Designing a minibinder for RNA polymerase subunit sigma-24

The target is RNA polymerase subunit sigma-24 from unclassified Chloroflexota, possibly a single domain of it.

Target sequence: MRSGARTFGELLERHEREIFAYALRLTGRREDADDLYQETFLAAFRAWPPPRRDHERAWLYKIATNKAIDRERRRRPTVSVEDLRLAAPDRDGVTLIDLASAIRTLPPGQRAAFVLRTVEGRPYREVALALECSEEAARTRVSEATKKVRASLR

Starting binder: MSRFRLSRSSLRRVLEILDEAERDASSPDDDDDDFGSGGSMAAAFSYMMDLALAAVEAEDEAR

Here is the predicted structure of the unmutated complex.
């Protein structure tokens, strides 16, 4: 029933913290997350109201994801295969830095899918809306991302 | 050795969550509201992710 914010201020109040957390998880760095957060809500303000009021969260995630992809496209021209750590880490050598690195090196679309589903627990219908893809494609991206993250830790 | 090394139990937990995430992604049923055990695995992974991001920040400050 009451699923959508009636004002932009209400939208911001409801979602600013979860969008910042998402931005931080996507970018891996606070300064980049601050920029992504600001760009997301500026774009949301300009596009207000969302096309479907009962999907405002997915709409914000879509904006944030698109901005994150755009930022990476401009910052990472052609990345050689940096998964140069082809061997598993030494026994007992897996660190929190390794976990962060494994996620940071995912392609942005796969990273977004992984974070939305596996870290934030969003249903696949919401992931699909945010990524502008089918639920099947969202599942494929999560599966591919998960395999890459697991391989990076082994 | 890194000062942010995962304990054996933490690493096992992360690997368990990743195994469940793969199974979850491969199961196209209509039960996708929660990831793993009523959302507890997502909460555990979120916690580990937050720790990992804090570790990255600490490394960046050291530079």
């Amino acid at each position: 029933m009451r699923s959508g914010a009636r004002t932009f201020g209400e939208l911001l109040e409801r979602h600013e913290r979860e969008i910042f957390a998402y931005a931080l998880r996507l970018t891996g760095r606070r300064e980049d997350a601050d920029d992504l957060y600001q760009e997301t809500f500026l774009a949301a303000f300009r596009a207000w109201p969302p096309p479907r009021r009962d999907h405002e969260r997915a709409w914000l995630y879509k904006i944030a994801t698109n901005k994150a992809i755009d930022r990476e496209r401009r910052r990472r021209p052609t990345v050689s295969v940096e998964d140069l750590r082809l061997a598993a880490p030494d026994r007992d050598g897996v660190t929190l830095i390794d976990l962060a690195s494994a996620i940071r090196t995912l392609p942005p679309g796969q990273r977004a899918a992984f974070v939305l589903r596996t870290v934030e627990g969003r249903p696949y219908r919401e992931v699909a809306l945010a990524l502008e893809c089918s639920e099947e494609a969202a599942r494929t991206r999560v599966s591919e991302a998960t395999k890459k993250v697991r391989a990076s830790l082994r | 050795m890194s000062r942010f090394r995962l304990s054996r139990s933490s690493l096992r937990r992360v690997l368990e969550i990743l195994d469940e995430a793969e199974r979850d992604a491969s199961s196209p049923d209509d039960d996708d509201d929660d990831f793993g055990s009523g959302g507890s695995m997502a909460a555990a992974f979120s916690y580990m992710m937050d720790l990992a991001l804090a570790a990255v920040e600490a490394e960046d400050e050291a530079r």

All structures and binding outcomes here are computed, and none has been checked by experiment.

Is predicted binding better after changing the binder's F to Y at position 4, L to F at 6 and L to I at 11?

Result: No, it is far worse. Y4 keeps its backbone hydrogen bond to target L96 but loses the packing against L96 and I97. F6 touches more of the target, and I11 still meets target V94. The larger ring at 6 may displace its neighbour, though no change is tested alone.

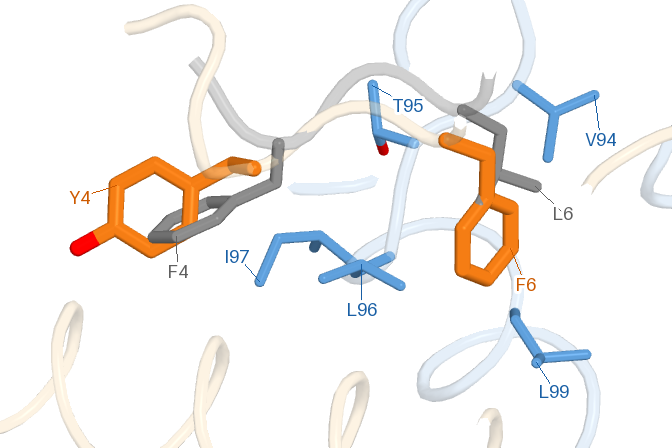
Changes at binder positions 4 and 6 beside target V94 to I97 and L99, with old side chains gray, new ones orange and target residues blue. In every panel, a dashed line is a polar contact in that particular model; some don't hold up in repeat predictions, and the text doesn't count them.

Would a candidate with F to L at position 4, R to V at 5 and A to G at 42 be preferred over the current lead?

Result: No, the starting design is predicted to bind far better. L4 loses the ring's packing on target L96 and I97, and V5 touches target G93 instead of D92. Glycine may also loosen the binder's second helix.

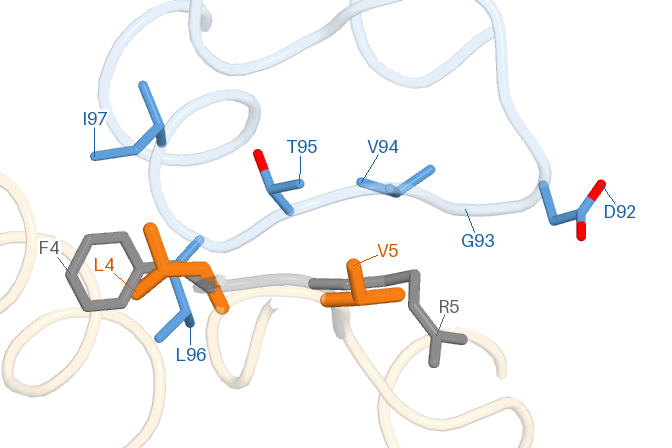
F to L at 4 and R to V at 5, near target D92 to I97.

Should D to N at position 19, A to S at 25 and D to K at 33 go into affinity maturation?

Result: No, they seem to undermine predicted binding badly. The salt bridge to target R150 becomes a hydrogen bond, and K33 gives up the bridge to target R125. S25 packs as alanine did. Removing acids probably suits this arginine-rich surface poorly.

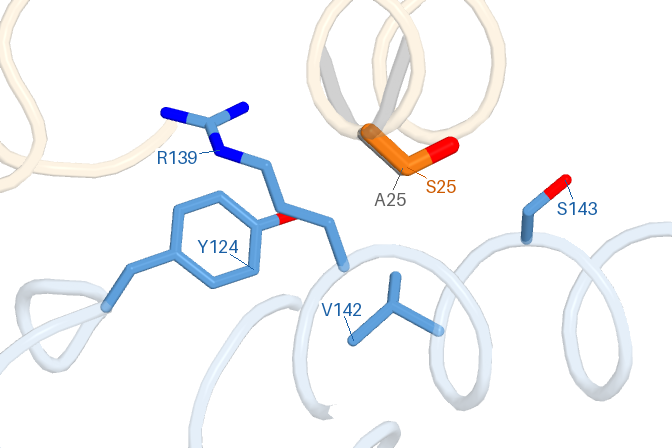
A to S at 25, near target V142 and S143.

Do E to R at position 22, F to L at 45 and L to P at 53 weaken the interaction?

Result: Yes, severely in the prediction, which finds no reliable bound arrangement. In the current lead, E22 hydrogen-bonds to target S143, F45 rests on target F114 and V119, and L53 lies against target L24, R25 and G28. Proline could break the helix, and arginine may be repelled by nearby positive charges.

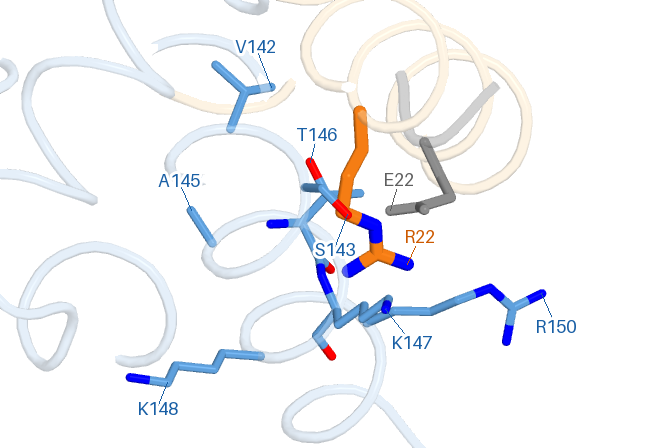
E to R at 22, laid onto the earlier pose near target S143, K147 and R150.

Do A to T at position 42, D to S at 50 and D to E at 60 reduce affinity?

Result: Yes, predicted affinity falls sharply. T42 only grazes the target, as alanine did, and E60 preserves the salt bridge to target R29. S50 loses the bridge to target R25, making it the likeliest cause.

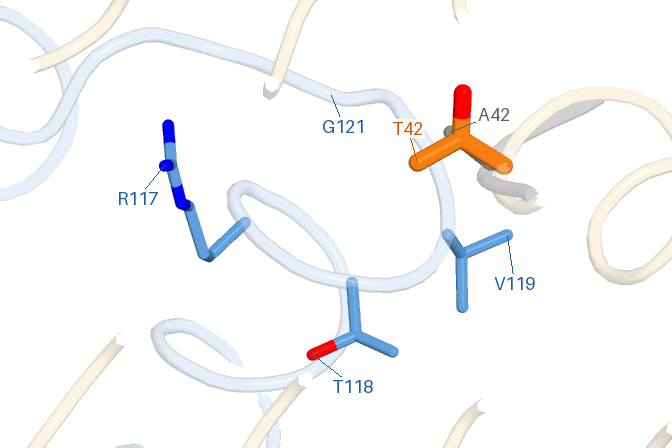
A to T at 42, near target T118, V119 and G121.

Is binding better after L to K at position 18, F to A at 45 and D to N at 60?

Result: No, it is predicted to be far worse, with no dependable placement. L18 normally packs against target F114, T146, V149 and R150, where lysine would probably bury a charge. Alanine removes another contact with F114, and asparagine cannot form the salt bridge to target R29.

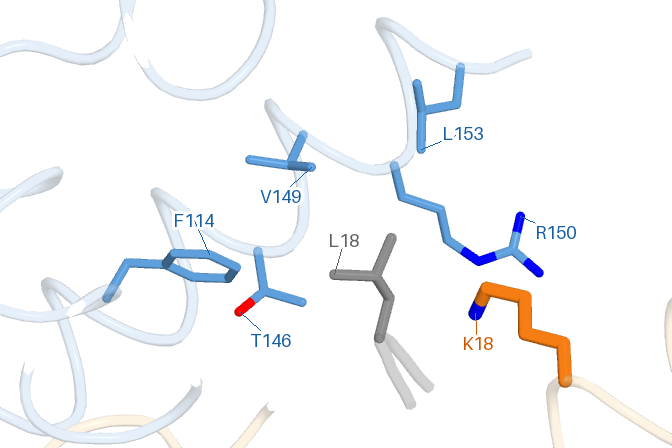
L to K at 18, laid onto the earlier pose near target F114, T146 and V149.

Would L to Y at position 15, S to Q at 27 and D to E at 29 be preferred for engaging the target?

Result: No, the current lead is predicted to bind better. Y15 gains a hydrogen bond to the backbone of target L153, E29 bridges to target R139, and Q27 retains its backbone bond. However, binder D32 loses its links to target R117 and R125, which may offset those gains.

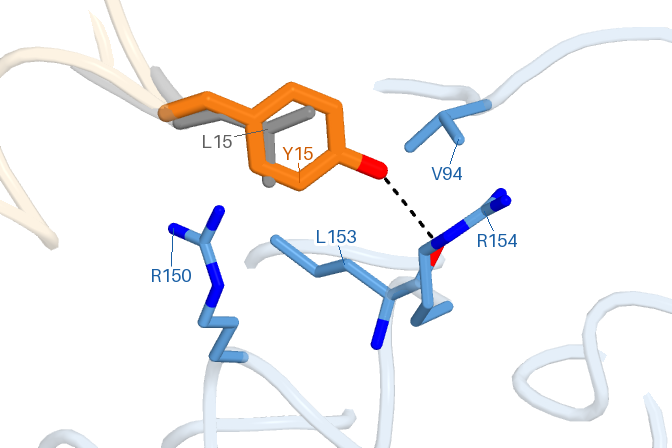
L to Y at 15, near target R150 and L153.

Should S to Y at position 46, D to Y at 50 and L to W at 53 go into affinity maturation?

Result: No, predicted binding suffers greatly, and the complex is uncertain. All three original residues contact target R25, through a hydrogen bond, a salt bridge and packing respectively. Large rings probably crowd this patch while removing its charge partner.

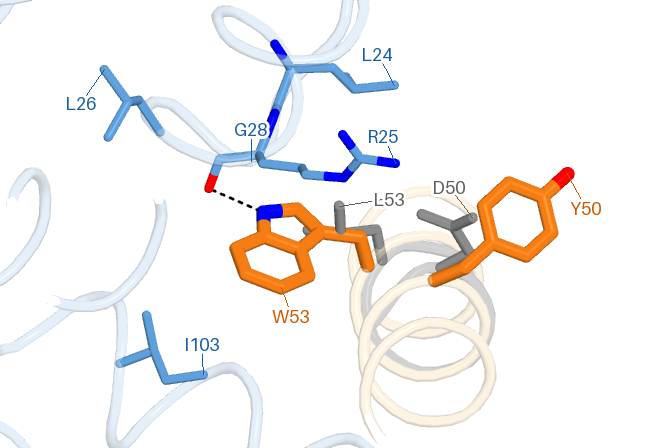
L to W at 53 and D to Y at 50, near target L24, R25 and G28.

Do L to W at position 18, D to F at 24 and S to D at 27 weaken the interaction?

Result: Yes, the model weakens it drastically and settles on no convincing pose. Tryptophan may be too large for the site beside target F114. Phenylalanine cannot reproduce D24's polar bonds to target R117 and Y124. S27 binds through its backbone, so its replacement is harder to judge.

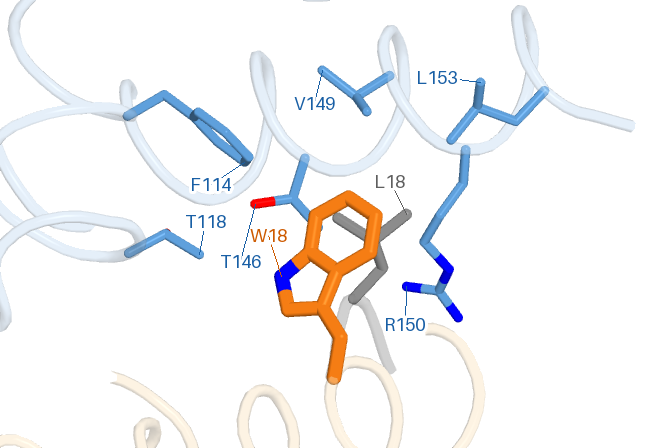
L to W at 18, near target F114, T146, V149 and R150.

Do L to F at position 6, D to R at 19 and L to A at 53 reduce affinity?

Result: Yes, expected affinity drops steeply, with no trustworthy docking. R19 would face target R150 with a like charge, and A53 offers less surface to target L24 and R25. F6, beside target V94 and L96, again appears in a poor candidate, but always with other suspects.

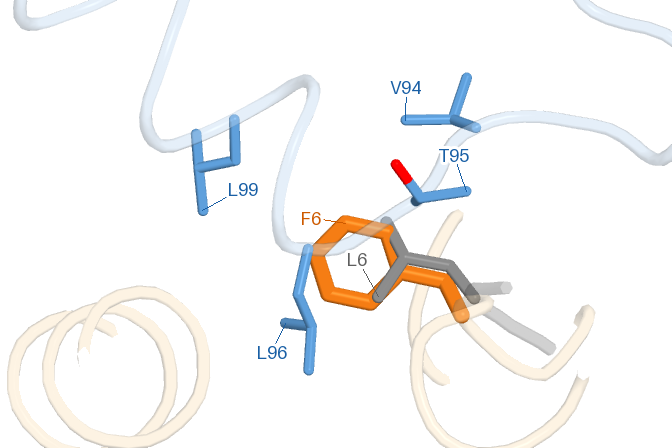
L to F at 6, near target V94, T95, L96 and L99.

Is binding better after F to Y at position 4, S to N at 26 and D to E at 60?

Result: Better, yes, according to the prediction, and all three changes carry forward into the current lead. This time Y4 keeps its packing on target L96 and I97, suggesting that its earlier loss depended on the accompanying changes. E60 retains the bridge to target R29, N26 brushes target S143, and binder E22 gains packing on target K147. These small shifts do not clearly explain the improvement.

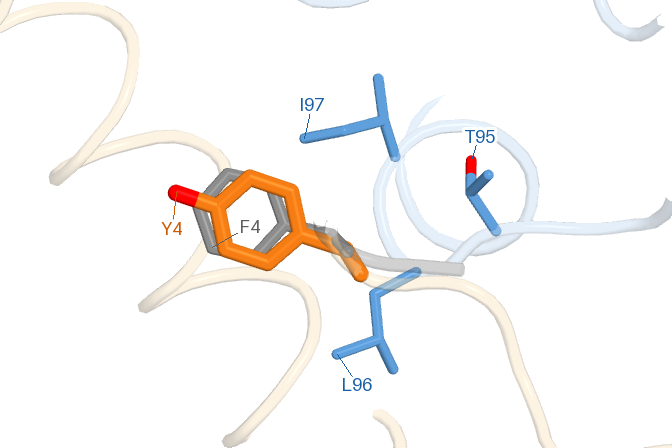
F to Y at 4, near target T95, L96 and I97.

Would A to L at position 21, E to F at 22 and M to F at 49 be preferred over the current lead?

Result: No, the current lead is predicted to bind far better, and the candidate has no credible pose. F22 cannot keep the hydrogen bond to target S143, while L21 may crowd target T118 and T146. The ring at 49 replaces methionine's contact with target R25, I103 and V119, to unknown effect.

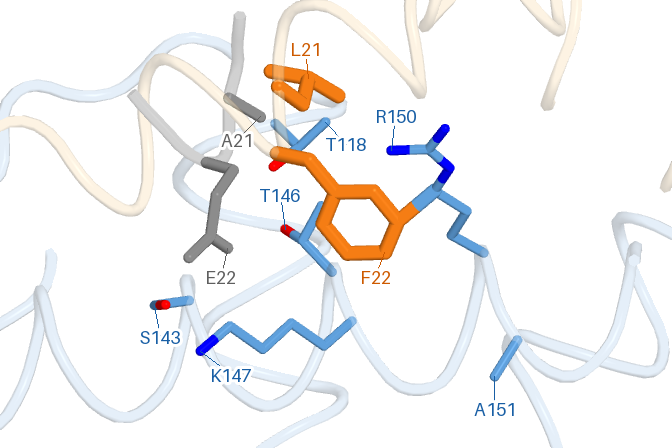
E to F at 22 and A to L at 21, near target T118, S143, T146 and K147.

Should A to Q at position 25, A to D at 52 and A to P at 55 go into affinity maturation?

Result: No, they seem very damaging to predicted binding, leaving the placement unresolved. A25 sits against target V142 and S143, A52 against target L96, L99 and A100, and A55 against L96. Added bulk, a buried charge and a helix-breaking proline are each plausible causes.

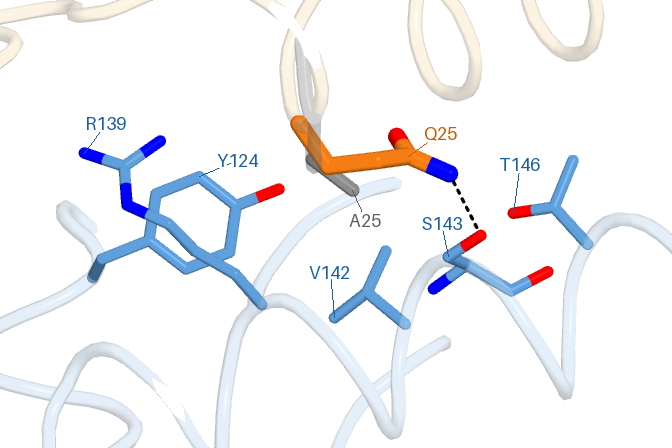
A to Q at 25, near target R139, V142 and S143.

Do L to I at position 6, D to E at 30 and L to I at 53 weaken the interaction?

Result: No, the predicted interaction tightens, and the current lead takes on all three. I6 adds target T95 to its packing on V94 and L96. I53 keeps leucine's partners, and E30 makes no lasting contact. Nearby, binder V56 meets target I97 and binder E57 hydrogen-bonds to the backbone of target R30. A different shape at the same size may improve the fit, though the credit cannot be divided.

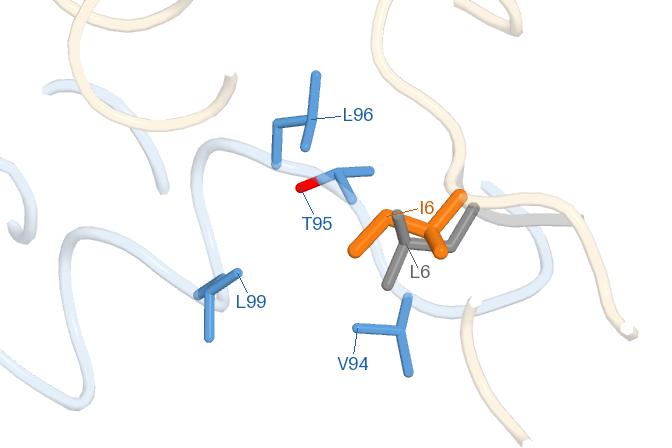
L to I at 6, near target V94, T95 and L96.

Do I to L at position 6, V to T at 14 and E to Q at 60 reduce affinity?

Result: Yes, predicted affinity decreases. L6 loses target T95, and neutral Q60 loses both the bridge to target R29 and packing on target L84. T14 remains marginal to the interface. This is consistent with isoleucine at 6 and an acid at 60 being useful.

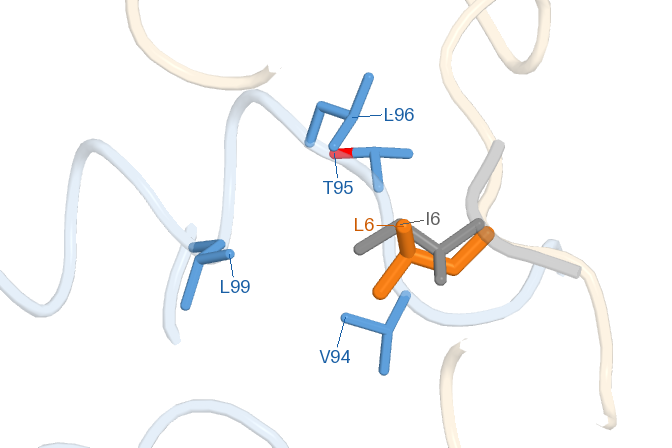
I to L at 6, near target V94, T95 and L96.

Is binding better after D to N at position 24, S to R at 40 and M to F at 49?

Result: Not better; predicted binding is about unchanged, so the current lead stays. N24 holds target R117 by a hydrogen bond instead of a salt bridge, R40 makes no steady contact, and F49 keeps methionine's partners. F49 therefore seems tolerable, pointing to positions 21 and 22 in the earlier poor candidate.

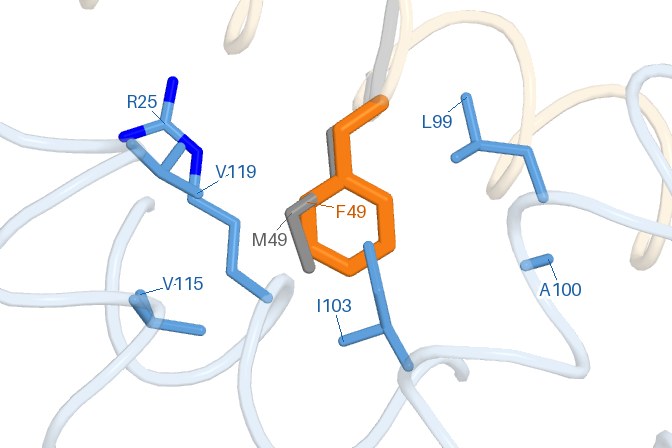
M to F at 49, near target R25, I103 and V119.

Would M to I at position 1, L to R at 11 and F to I at 45 be preferred over the current lead?

Result: No, the current lead is predicted to bind far better. I45 keeps target V119 but loses F114. R11 trades packing on target V94 for a hydrogen bond to the backbone of target L153, and position 1 stays uninvolved. Lost hydrophobic contact is the probable cost.

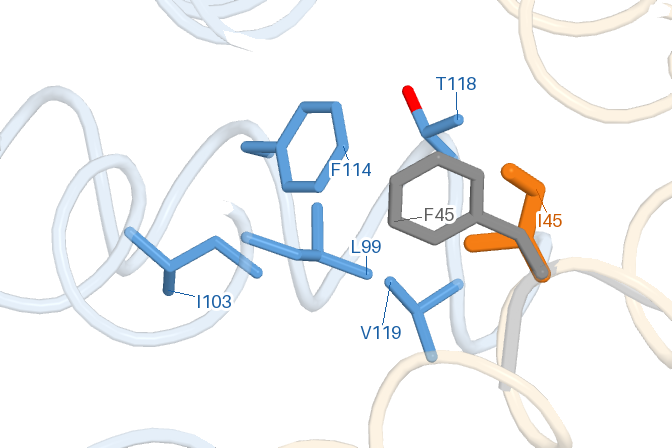
F to I at 45, near target F114, T118 and V119.

The best design overall carries Y4, I6, N26, E30, I53 and E60. It is predicted to bind better than the start, with a confidently modelled interface.

Final binder: MSRYRISRSSLRRVLEILDEAERDANSPDEDDDDFGSGGSMAAAFSYMMDLAIAAVEAEEEAR

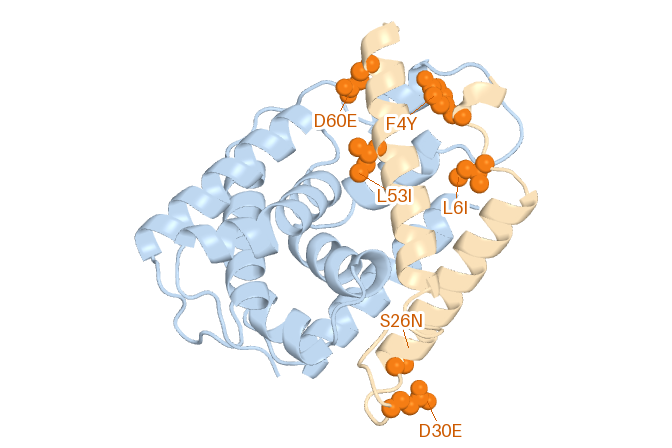
The final complex, with the target pale blue, the binder pale orange and side chains that differ from the start as orange spheres.

The predictions favor a binder whose opening loop pairs its backbone with target V94 and L96, with an aromatic ring at 4 and isoleucine at 6. They also favor hydrophobic L11 on target V94, L18 and F45 on target F114, methionine or phenylalanine at 49, a medium aliphatic residue at 53, and alanines at 25, 52 and 55.

Around this core they favor acids facing the target's positive charges: binder D19 with target R150, E22 with K147, D32 with R139, D50 with R25 and E60 with R29. Position 24 appears to accept aspartate or asparagine opposite target R117. Since every change is tested in company, these preferences remain inferences, but they argue against reversing those charges, burying new ones, shrinking F45, crowding positions 18, 22 or 53 with large rings, and putting proline in the second helix.